Q: The starting design is an antibody Fv against a MoaD/ThiS family protein from Ignisphaera. How does it sit on this target?

Target sequence: MPKILLMGSLRNIFGCAEISLDETKEMSFTELIRKLCAKDKRFEQIFEPNGAPRPGYLVLVDQVDVRIFDDMSKILVKSESVITIIPVVHGG

Starting design: VH: EVQLVESGGGLVQPGGSLRLSCAASGFTISDHVIHWVRQAPGKGLEWVAGIDPGEGSTYYADSVKGRFTISADTSKNTAYLQMNSLRAEDTAVYYCARFGDPFIPGFAYWGQGTLVTVSS VL: DIQMTQSPSSLSASVGDRVTITCRASQFVDSVFLAWYQQKPGKAPKLLIYGADTLASGVPSRFSGSGSGTDFTLTISSLQPEDFATYYCQQQYGSLYTFGQGTKVEIK

Co-folded model of the target and the binder:
């Protein structure tokens, strides 16, 4: 099952360090984010509707920053994938 | 099967100290943020403090800053609230609490509470 | 700190009545961080509603929540005898939490 690791202040916002996702099929990153936002509106604080991280967040899929890809819909989230969300200190 | 059990409440004089414990079972506290919420007799709920034992981050209400310290011992799966310089207005039932399942943003799990009485 | 003010502080109503409790924040509150709790005498609070409008598991459908910004509402569409309790709103801003002062609902 893919999982989300939450860092910093996000652990207080979500109340936990890790979320295991109940997903049996591989899917694109952007499709997964759309499903998460539909299930839990707190993810709308982190992601824009197109799946892009909002300013102030670093998002890794298997330790690779999603922003280095021209098209995030091509990032594959596998059953063993780890998504890490890191709040970045704004302005410093 | 998630349980939170508070202990350590009692009678204490103003200016005194008391340490409360919140023993957790059914989950690992280093994976969750643990909170203390208090309620003075006949009054409403007041959030007091929170701890993320996995990162060691702590958070306090202004009413207790500098007097209370929240801590955790992950080897005992227990959080603590050290209360110093106690005042009559600290008299309350103290609950520990945790958010529910990852997709439920709210205090779904509560202990039974422990009474702290600060009186001469 | 964000202050949460509930209205009314107490009310008496009959079984079957529609009951409305309001919660006003001193500044903007994102509705995803707004919750409602029920507390009966001698017991710990129970989560009723999260995200301003989403019922927690096992909560009867006569309960509903609405609102955004600074004004939020809990409604009981048809009051039942087991709904005698005190109700609290609660907001989260970052790592800090504030409850309203409570609304006591008494059944006539």
């Amino acid at each position: 099952m893919p999982k989300i690791l939450l860092m910093g202040s996000l652990r207080n916002i979500f109340g936990c360090a890790e979320i295991s996702l109940d997903e049996t099929k591989e899917m694109s990153f952007t499709e997964l984010i759309r499903k998460l936002c539909a299930k839990d509106k707190r993810f709308e604080q982190i992601f824009e509707p197109n799946g892009a991280p909002r300013p102030g967040y670093l998002v890794l899929v298997d330790q690779v920053d999603v922003r280095i890809f021209d098209d995030m819909s091509k990032i594959l989230v596998k059953s063993e994938s780890v998504i890490t969300i890191i709040p970045v200190v704004h302005g410093g | 099967e998630v349980q939170l059990v508070e202990s350590g409440g009692g009678l204490v004089q103003p200016g005194g100290s008391l340490r409360l414990s919140c023993a957790a079972s059914g989950f690992t506290i280093s994976d969750h943020v643990i909170h203390w919420v208090r309620q003075a007799p006949g009054k409403g709920l007041e959030w007091v403090a929170g701890i993320d034992p996995g990162e060691g981050s702590t958070y306090y209400a202004d009413s207790v800053k500098g007097r209370f310290t929240i801590s955790a011992d992950t080897s005992k799966n227990t959080a603590y609230l050290q209360m110093n310089s106690l005042r009559a207005e600290d008299t309350a039932v103290y609950y520990c609490a945790r958010f529910g399942d990852p997709f439920i943003p709210g205090f779904a799990y509560w202990g039974q509470g422990t009474l702290v009485t600060v009186s001469s | 700190d964000i202050q949460m003010t509930q209205s009314p502080s107490s009310l008496s109503a009959s079984v079957g009545d529609r009951v409305t409790i309001t919660c006003r924040a001193s500044q903007f509150v994102d509705s995803v961080f707004l919750a409602w709790y029920q507390q009966k005498p001698g017991k710990a609070p129970k989560l009723l509603i999260y995200g301003a409008d989403t019922l927690a598991s096992g909560v009867p459908s006569r309960f509903s929540g609405s609102g955004s910004g600074t004004d939020f509402t809990l409604t009981i569409s048809s009051l039942q005898p087991e709904d005698f309790a005190t109700y609290y709103c609660q907001q989260q801003y970052g790592s800090l939490y504030t409850f309203g002062q409570g609304t006591k609902v008494e059944i006539k």

A: Every structure and binding outcome here is a computer prediction, not a measurement. Binder residues are marked heavy or light, and numbering runs sequentially along each chain.

In CDR-H1, heavy D31 and V33 form backbone-to-backbone hydrogen bonds with target loop residues A17 and G15. In CDR-H2, heavy D52 and E55 form salt bridges with target R11. CDR-H3 sets heavy F99 against target F14 and G15, and heavy F103 among target I19, L36, K39, D40 and F43. The light chain meets the target's helices at N12, I13, K41, R42 and Q45.

Q: The first round is light Y97->R. What does the tyrosine touch, and what happens?

A: This CDR-L3 tyrosine only grazes target N12. The mutation is predicted to be helpful, so this design becomes the baseline, the best so far, on which further mutations are made. Arginine hydrogen-bonds to both the backbone and side chain of target N12, while light S95 loses its bond to that residue. A long, flexible hydrogen-bond donor probably reaches these polar groups better than a stiff ring.

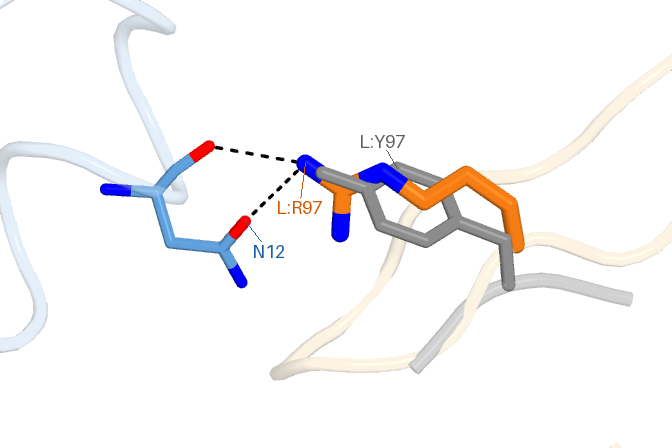
Light Y97->R beside target N12, with the old side chain gray, the new one orange and the target blue. Only one of the repeated predictions is pictured each time, with dashes for its possible hydrogen bonds; only those that persist from model to model count as bonds in the text.

Q: What about heavy D31->L, where the aspartate's backbone bonds to target A17?

A: It is predicted to be helpful and joins the baseline. Leucine keeps the backbone bond and also rests against target E18. It may gain by covering the glutamate's hydrocarbon stem, by removing a negative charge near an acidic residue, or both.

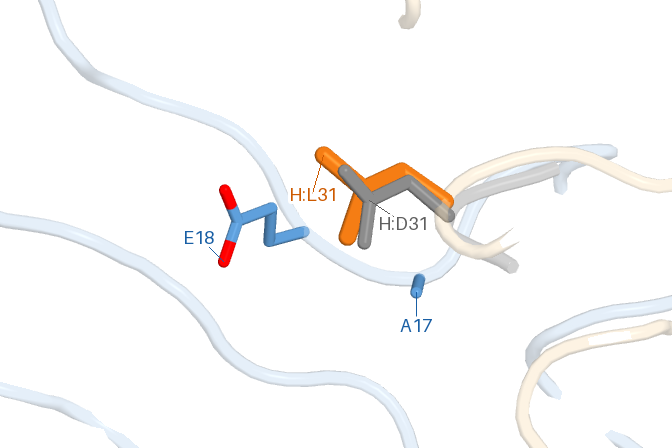
Heavy D31->L with target A17 and E18.

Q: Light G94 in CDR-L3 just brushes target N12. How does light G94->N fare?

A: The prediction is that it is harmless but brings no gain, so the baseline keeps glycine. Asparagine finds no lasting contact with the target, which may be why its polar group adds nothing.

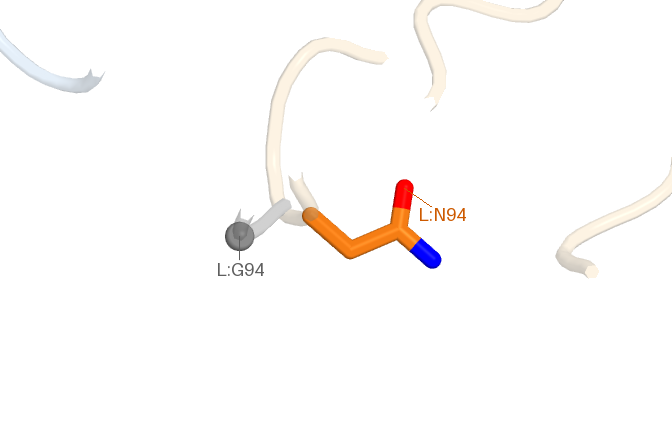
Light G94->N, with no target residue near enough to show.

Q: What does heavy P102->I do in CDR-H3?

A: The proline lies against target I19, and its backbone hydrogen-bonds to target R42. Replacing it is predicted to be harmful, and proline stays. Isoleucine still meets target I19, but the hydrogen bond is gone. Proline's ring restricts the backbone and plausibly holds the loop in the shape that bond needs.

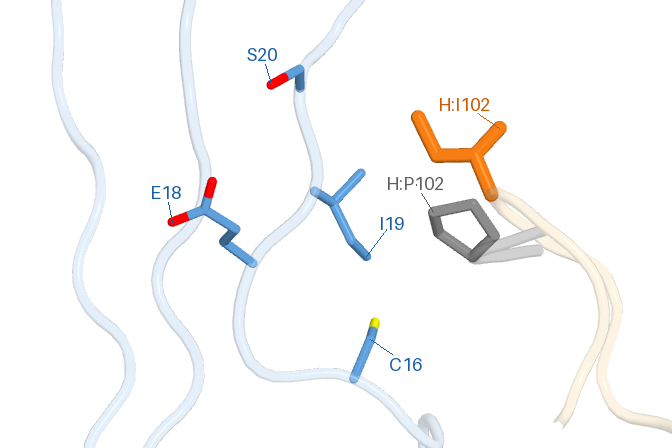
Heavy P102->I with target C16, E18, I19 and S20.

Q: In the same loop, heavy P105 leans on target R42. What comes of heavy P105->E?

A: This mutation is predicted to be harmful and is dropped. Glutamate keeps the packing and forms a salt bridge with target R42, but it also lands near target D40. Repulsion from that aspartate, or the loss of proline's stiffness, may outweigh the new attraction. A charge has to suit its whole neighborhood.

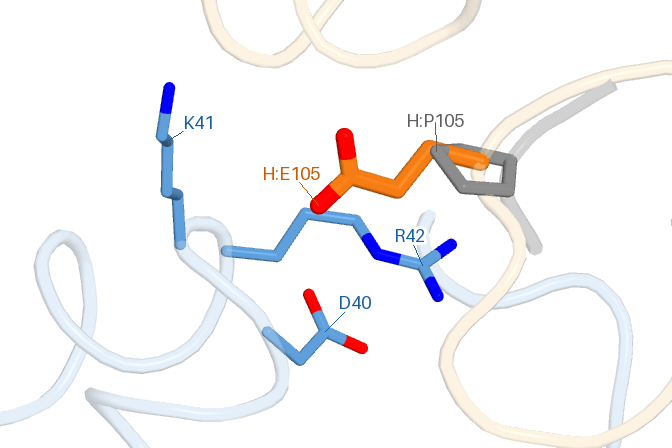
Heavy P105->E with target D40, K41 and R42.

Q: And heavy L31->E, where leucine has the backbone bond to target A17 and lies against target E18?

A: Glutamate here is predicted to be harmful, so leucine remains. The backbone bond survives, but the packing gives way to a negative charge close to target E18. With both aspartate and glutamate faring worse than leucine, an acid seems a poor match for this spot.

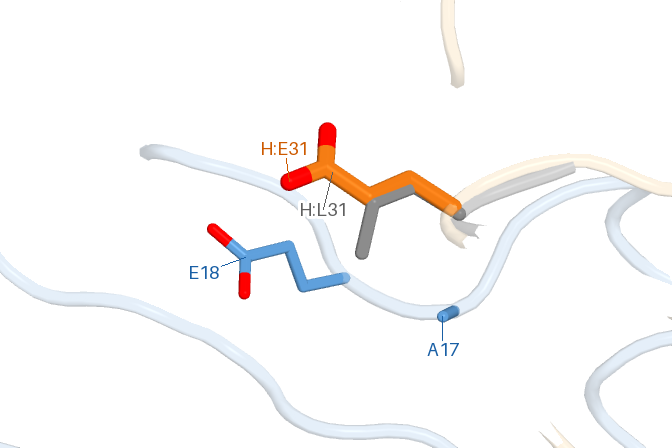
Heavy L31->E with target A17 and E18.

Q: How does the round with heavy H35->N go?

A: The histidine, in CDR-H1, makes only glancing contact with target N12. The swap is predicted to be harmless, leaving the baseline as it is. Asparagine has no steady partner on the target, and there was probably little contact to lose.

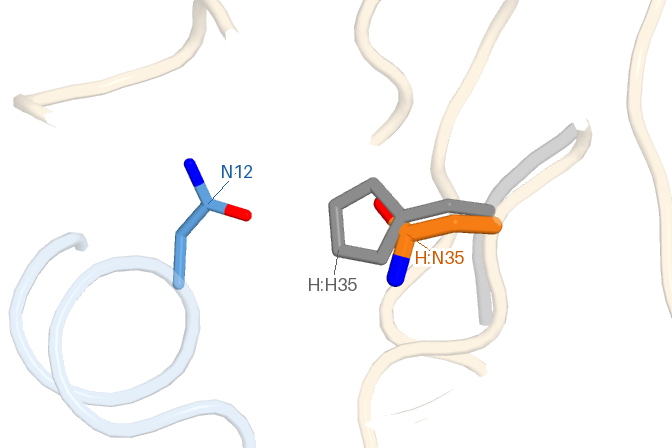
Heavy H35->N with target N12.

Q: What happens with heavy F103->N?

A: In the baseline, this CDR-H3 ring nestles among target I19, K39, D40 and F43. The mutation is predicted to be very harmful and is discarded. Asparagine only skims target D40 and R42, and heavy P102 loses its contact with target I19 as well. A small polar side chain apparently cannot fill the ring's place against hydrophobic residues and the stems of charged ones.

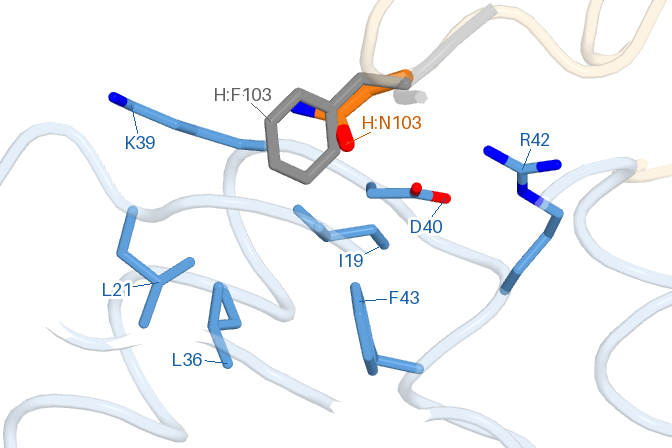
Heavy F103->N with target I19, L21, L36, K39, D40, R42 and F43.

Q: Heavy V33 sits against target G15 and shares a backbone bond with it. What about heavy V33->Y?

A: Tyrosine is predicted to be very harmful, and valine stays. The new residue keeps those contacts and reaches target R11 and N12, while heavy H32 picks up target C16. However, heavy D52 stops packing against target R11, heavy E55 loses its bond to the backbone of target G8, and heavy Y59 leaves target N12. The bulky ring seems to make its contacts by displacing those of CDR-H2.

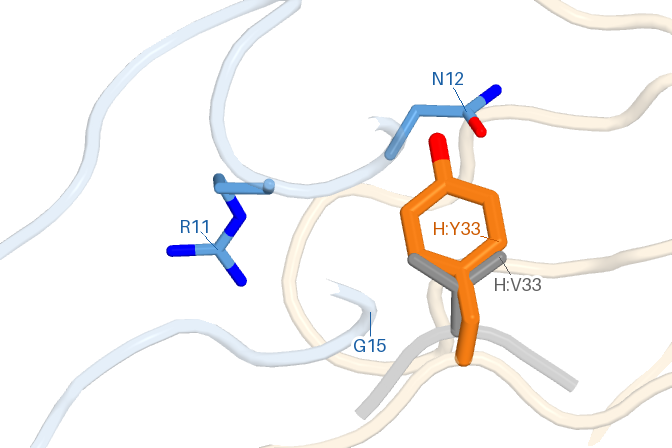
Heavy V33->Y with target R11, N12 and G15.

Q: What does heavy G54->A do in CDR-H2?

A: The glycine is only just in touch with target R11. Adding a methyl group is predicted to be harmful, so it is not kept. Alanine touches that arginine just as faintly, and the contacts do not explain the result. The loop may need a backbone shape that glycine adopts more easily.

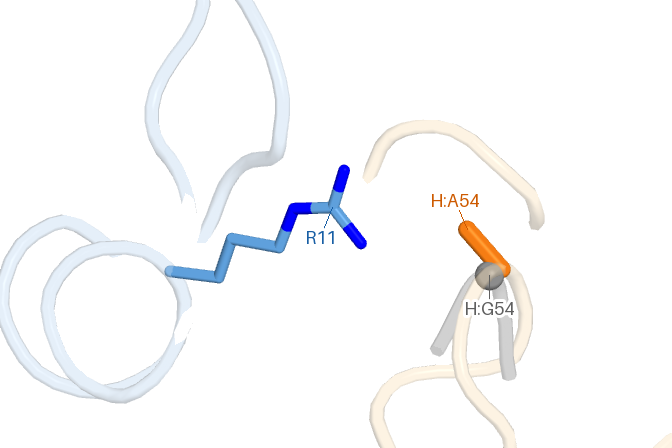
Heavy G54->A with target R11.

Q: Heavy I104 in CDR-H3 hardly reaches target R42. How does heavy I104->T turn out?

A: It is predicted to be harmless, with no advantage, and the baseline retains isoleucine. Threonine has the same marginal contact, suggesting that a large hydrophobic side chain is not required here.

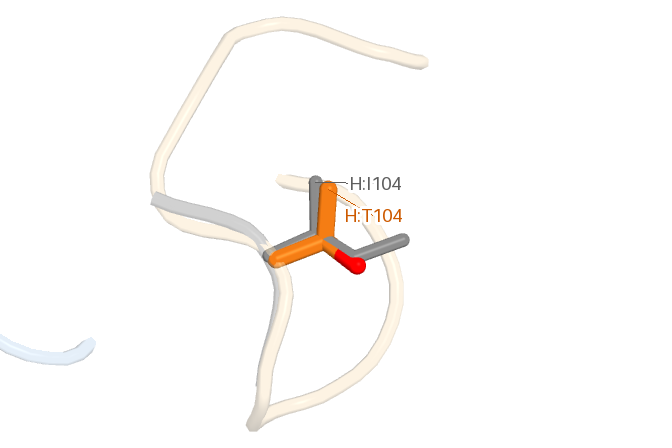
Heavy I104->T, with no target residue near enough to show.

Q: What if heavy Y59->Q, heavy F99->L and heavy P105->R come together?

A: Beforehand, heavy Y59 rests on target N12, heavy F99 on target F14 and G15, and heavy P105 on target R42. The combination is predicted to be very harmful, and none of it carries forward. The binder cannot be placed reliably, so its new contacts are unknown. Losing aromatic packing or putting a positive charge near target R42 could matter, but no single mutation can be blamed.

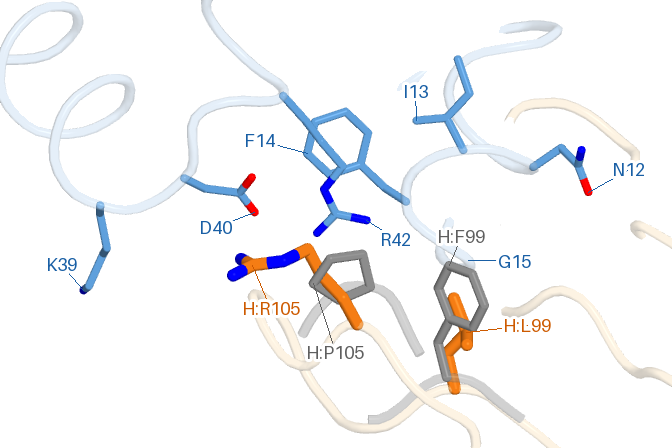
Heavy F99->L and P105->R with target N12, I13, F14, G15, K39, D40 and R42.

Q: What is the effect of heavy E55->Q?

A: The glutamate lies along target R11, forms a salt bridge with it, and hydrogen-bonds to the backbone of target G8. Removing its charge is predicted to be harmless, and the baseline is unchanged. Glutamine gives up the salt bridge but keeps the hydrogen bond and packs against both target residues. The charge appears dispensable, perhaps because heavy D52 also pairs with that arginine.

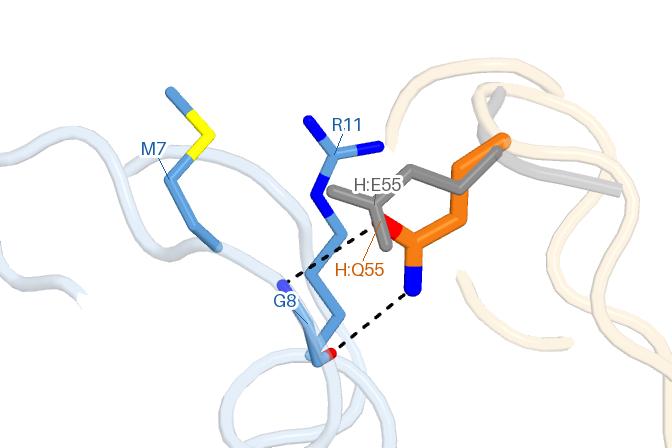
Heavy E55->Q with target M7, G8 and R11.

Q: How about heavy A108->G, light S95->D and light L96->V in one round?

A: Heavy A108 in CDR-H3 and light L96 in CDR-L3 have no stable target contact, and light S95 now only grazes target N12. Together the mutations are predicted to be helpful, and all enter the baseline. Light D95 makes a backbone hydrogen bond to target N12, while the other positions still lack steady contacts. That bond or a shift in loop shape may contribute, but the credit belongs to the set.

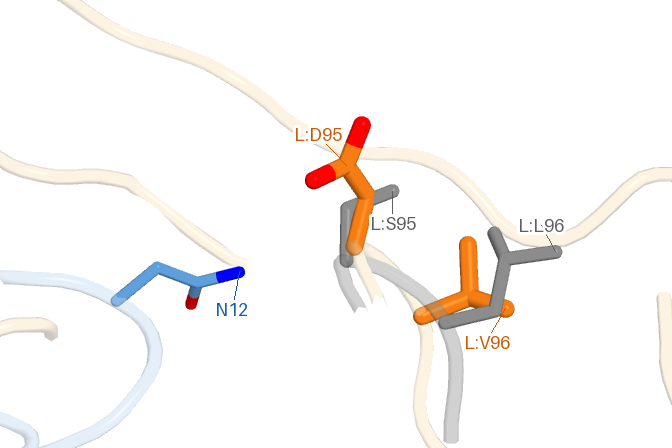
Light S95->D and L96->V with target N12.

Q: What does heavy V33->F do, given the valine's packing and backbone bond at target G15?

A: The prediction is that it is very harmful, so valine is retained. Phenylalanine keeps the bond and presses on target R11, N12 and G15, but heavy D52 loses its packing with target R11 and heavy E55 its bond to target G8. Tyrosine does much the same, which points to the ring's bulk, more than the hydroxyl, as the likely problem.

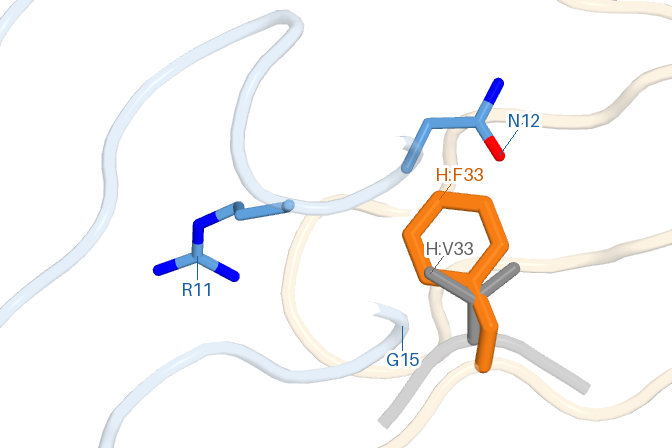
Heavy V33->F with target R11, N12 and G15.

Q: And heavy I104->L, where isoleucine has that faint contact with target R42?

A: Leucine is predicted to be harmful and is left out. Its own contact is equally faint, and light D53 even gains a salt bridge with target K41, so the contacts offer no explanation. Isoleucine and the tolerated threonine both branch next to the backbone, unlike leucine, and that might matter for the loop's shape.

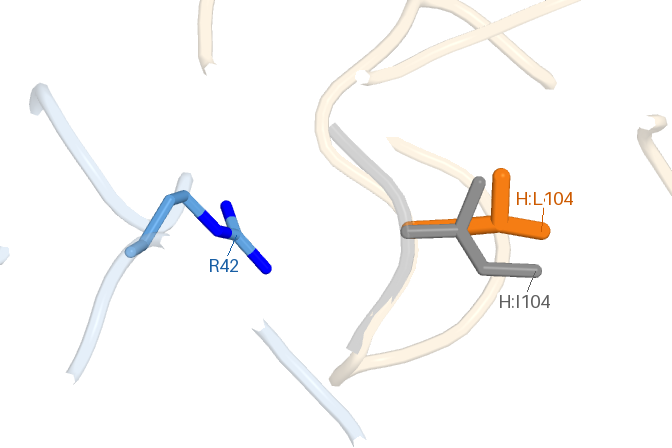
Heavy I104->L with target R42.

Q: What about heavy G54->W, at the glycine that skims target R11?

A: This mutation is predicted to be harmful, and glycine stays. Tryptophan does pack against target R11, apparently without repaying its cost. Since a small and a large replacement both do worse, the loop probably benefits from glycine's backbone freedom.

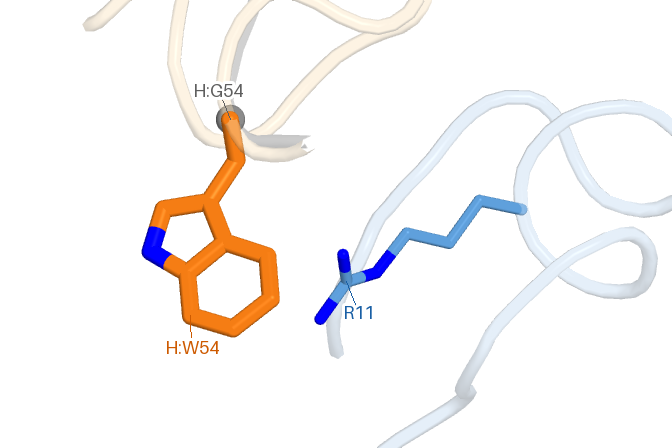
Heavy G54->W with target R11.

Q: Which design is best overall?

A: It carries heavy D31->L and A108->G with light S95->D, L96->V and Y97->R. It is predicted to bind far better than the starting design, and its interface is modelled with confidence.

Its sequence: VH: EVQLVESGGGLVQPGGSLRLSCAASGFTISLHVIHWVRQAPGKGLEWVAGIDPGEGSTYYADSVKGRFTISADTSKNTAYLQMNSLRAEDTAVYYCARFGDPFIPGFGYWGQGTLVTVSS VL: DIQMTQSPSSLSASVGDRVTITCRASQFVDSVFLAWYQQKPGKAPKLLIYGADTLASGVPSRFSGSGSGTDFTLTISSLQPEDFATYYCQQQYGDVRTFGQGTKVEIK

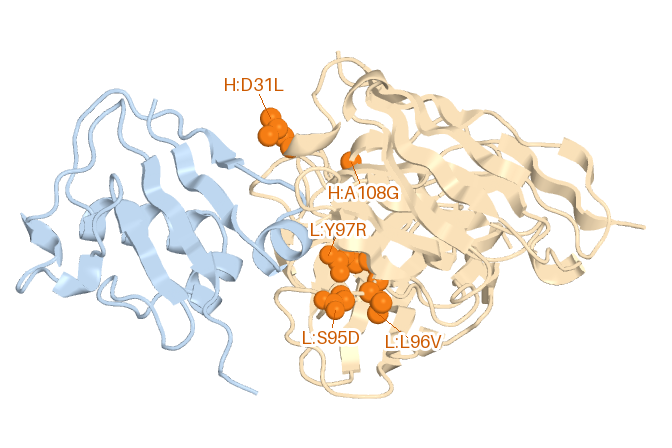
The whole final complex, with the target pale blue, the binder pale orange and the side chains that differ from the start as orange spheres.

Q: What does this target want from a binder?

A: The predictions favor a large hydrophobic ring at heavy 103, set among target I19, L36, K39, D40 and F43, with prolines at heavy 102 and 105 beside target R42. Along the target loop, they favor backbone hydrogen bonds, a compact valine at heavy 33 and a nonpolar leucine at heavy 31. Target N12 suits hydrogen-bonding partners, notably arginine at light 97. Target R11 pairs with heavy D52, while heavy 55 can be glutamate or glutamine, both of which bond to target G8. Heavy Y59 and F99 and light D30, V32 and F33 complete the modelled interface, though none is tested alone.

The predictions disfavor aromatic bulk at heavy 33, a small polar residue at heavy 103, acids near target E18 or D40, leucine at heavy 104, and replacing glycine at heavy 54. They favor new contacts that leave the main packing and the loop shapes intact.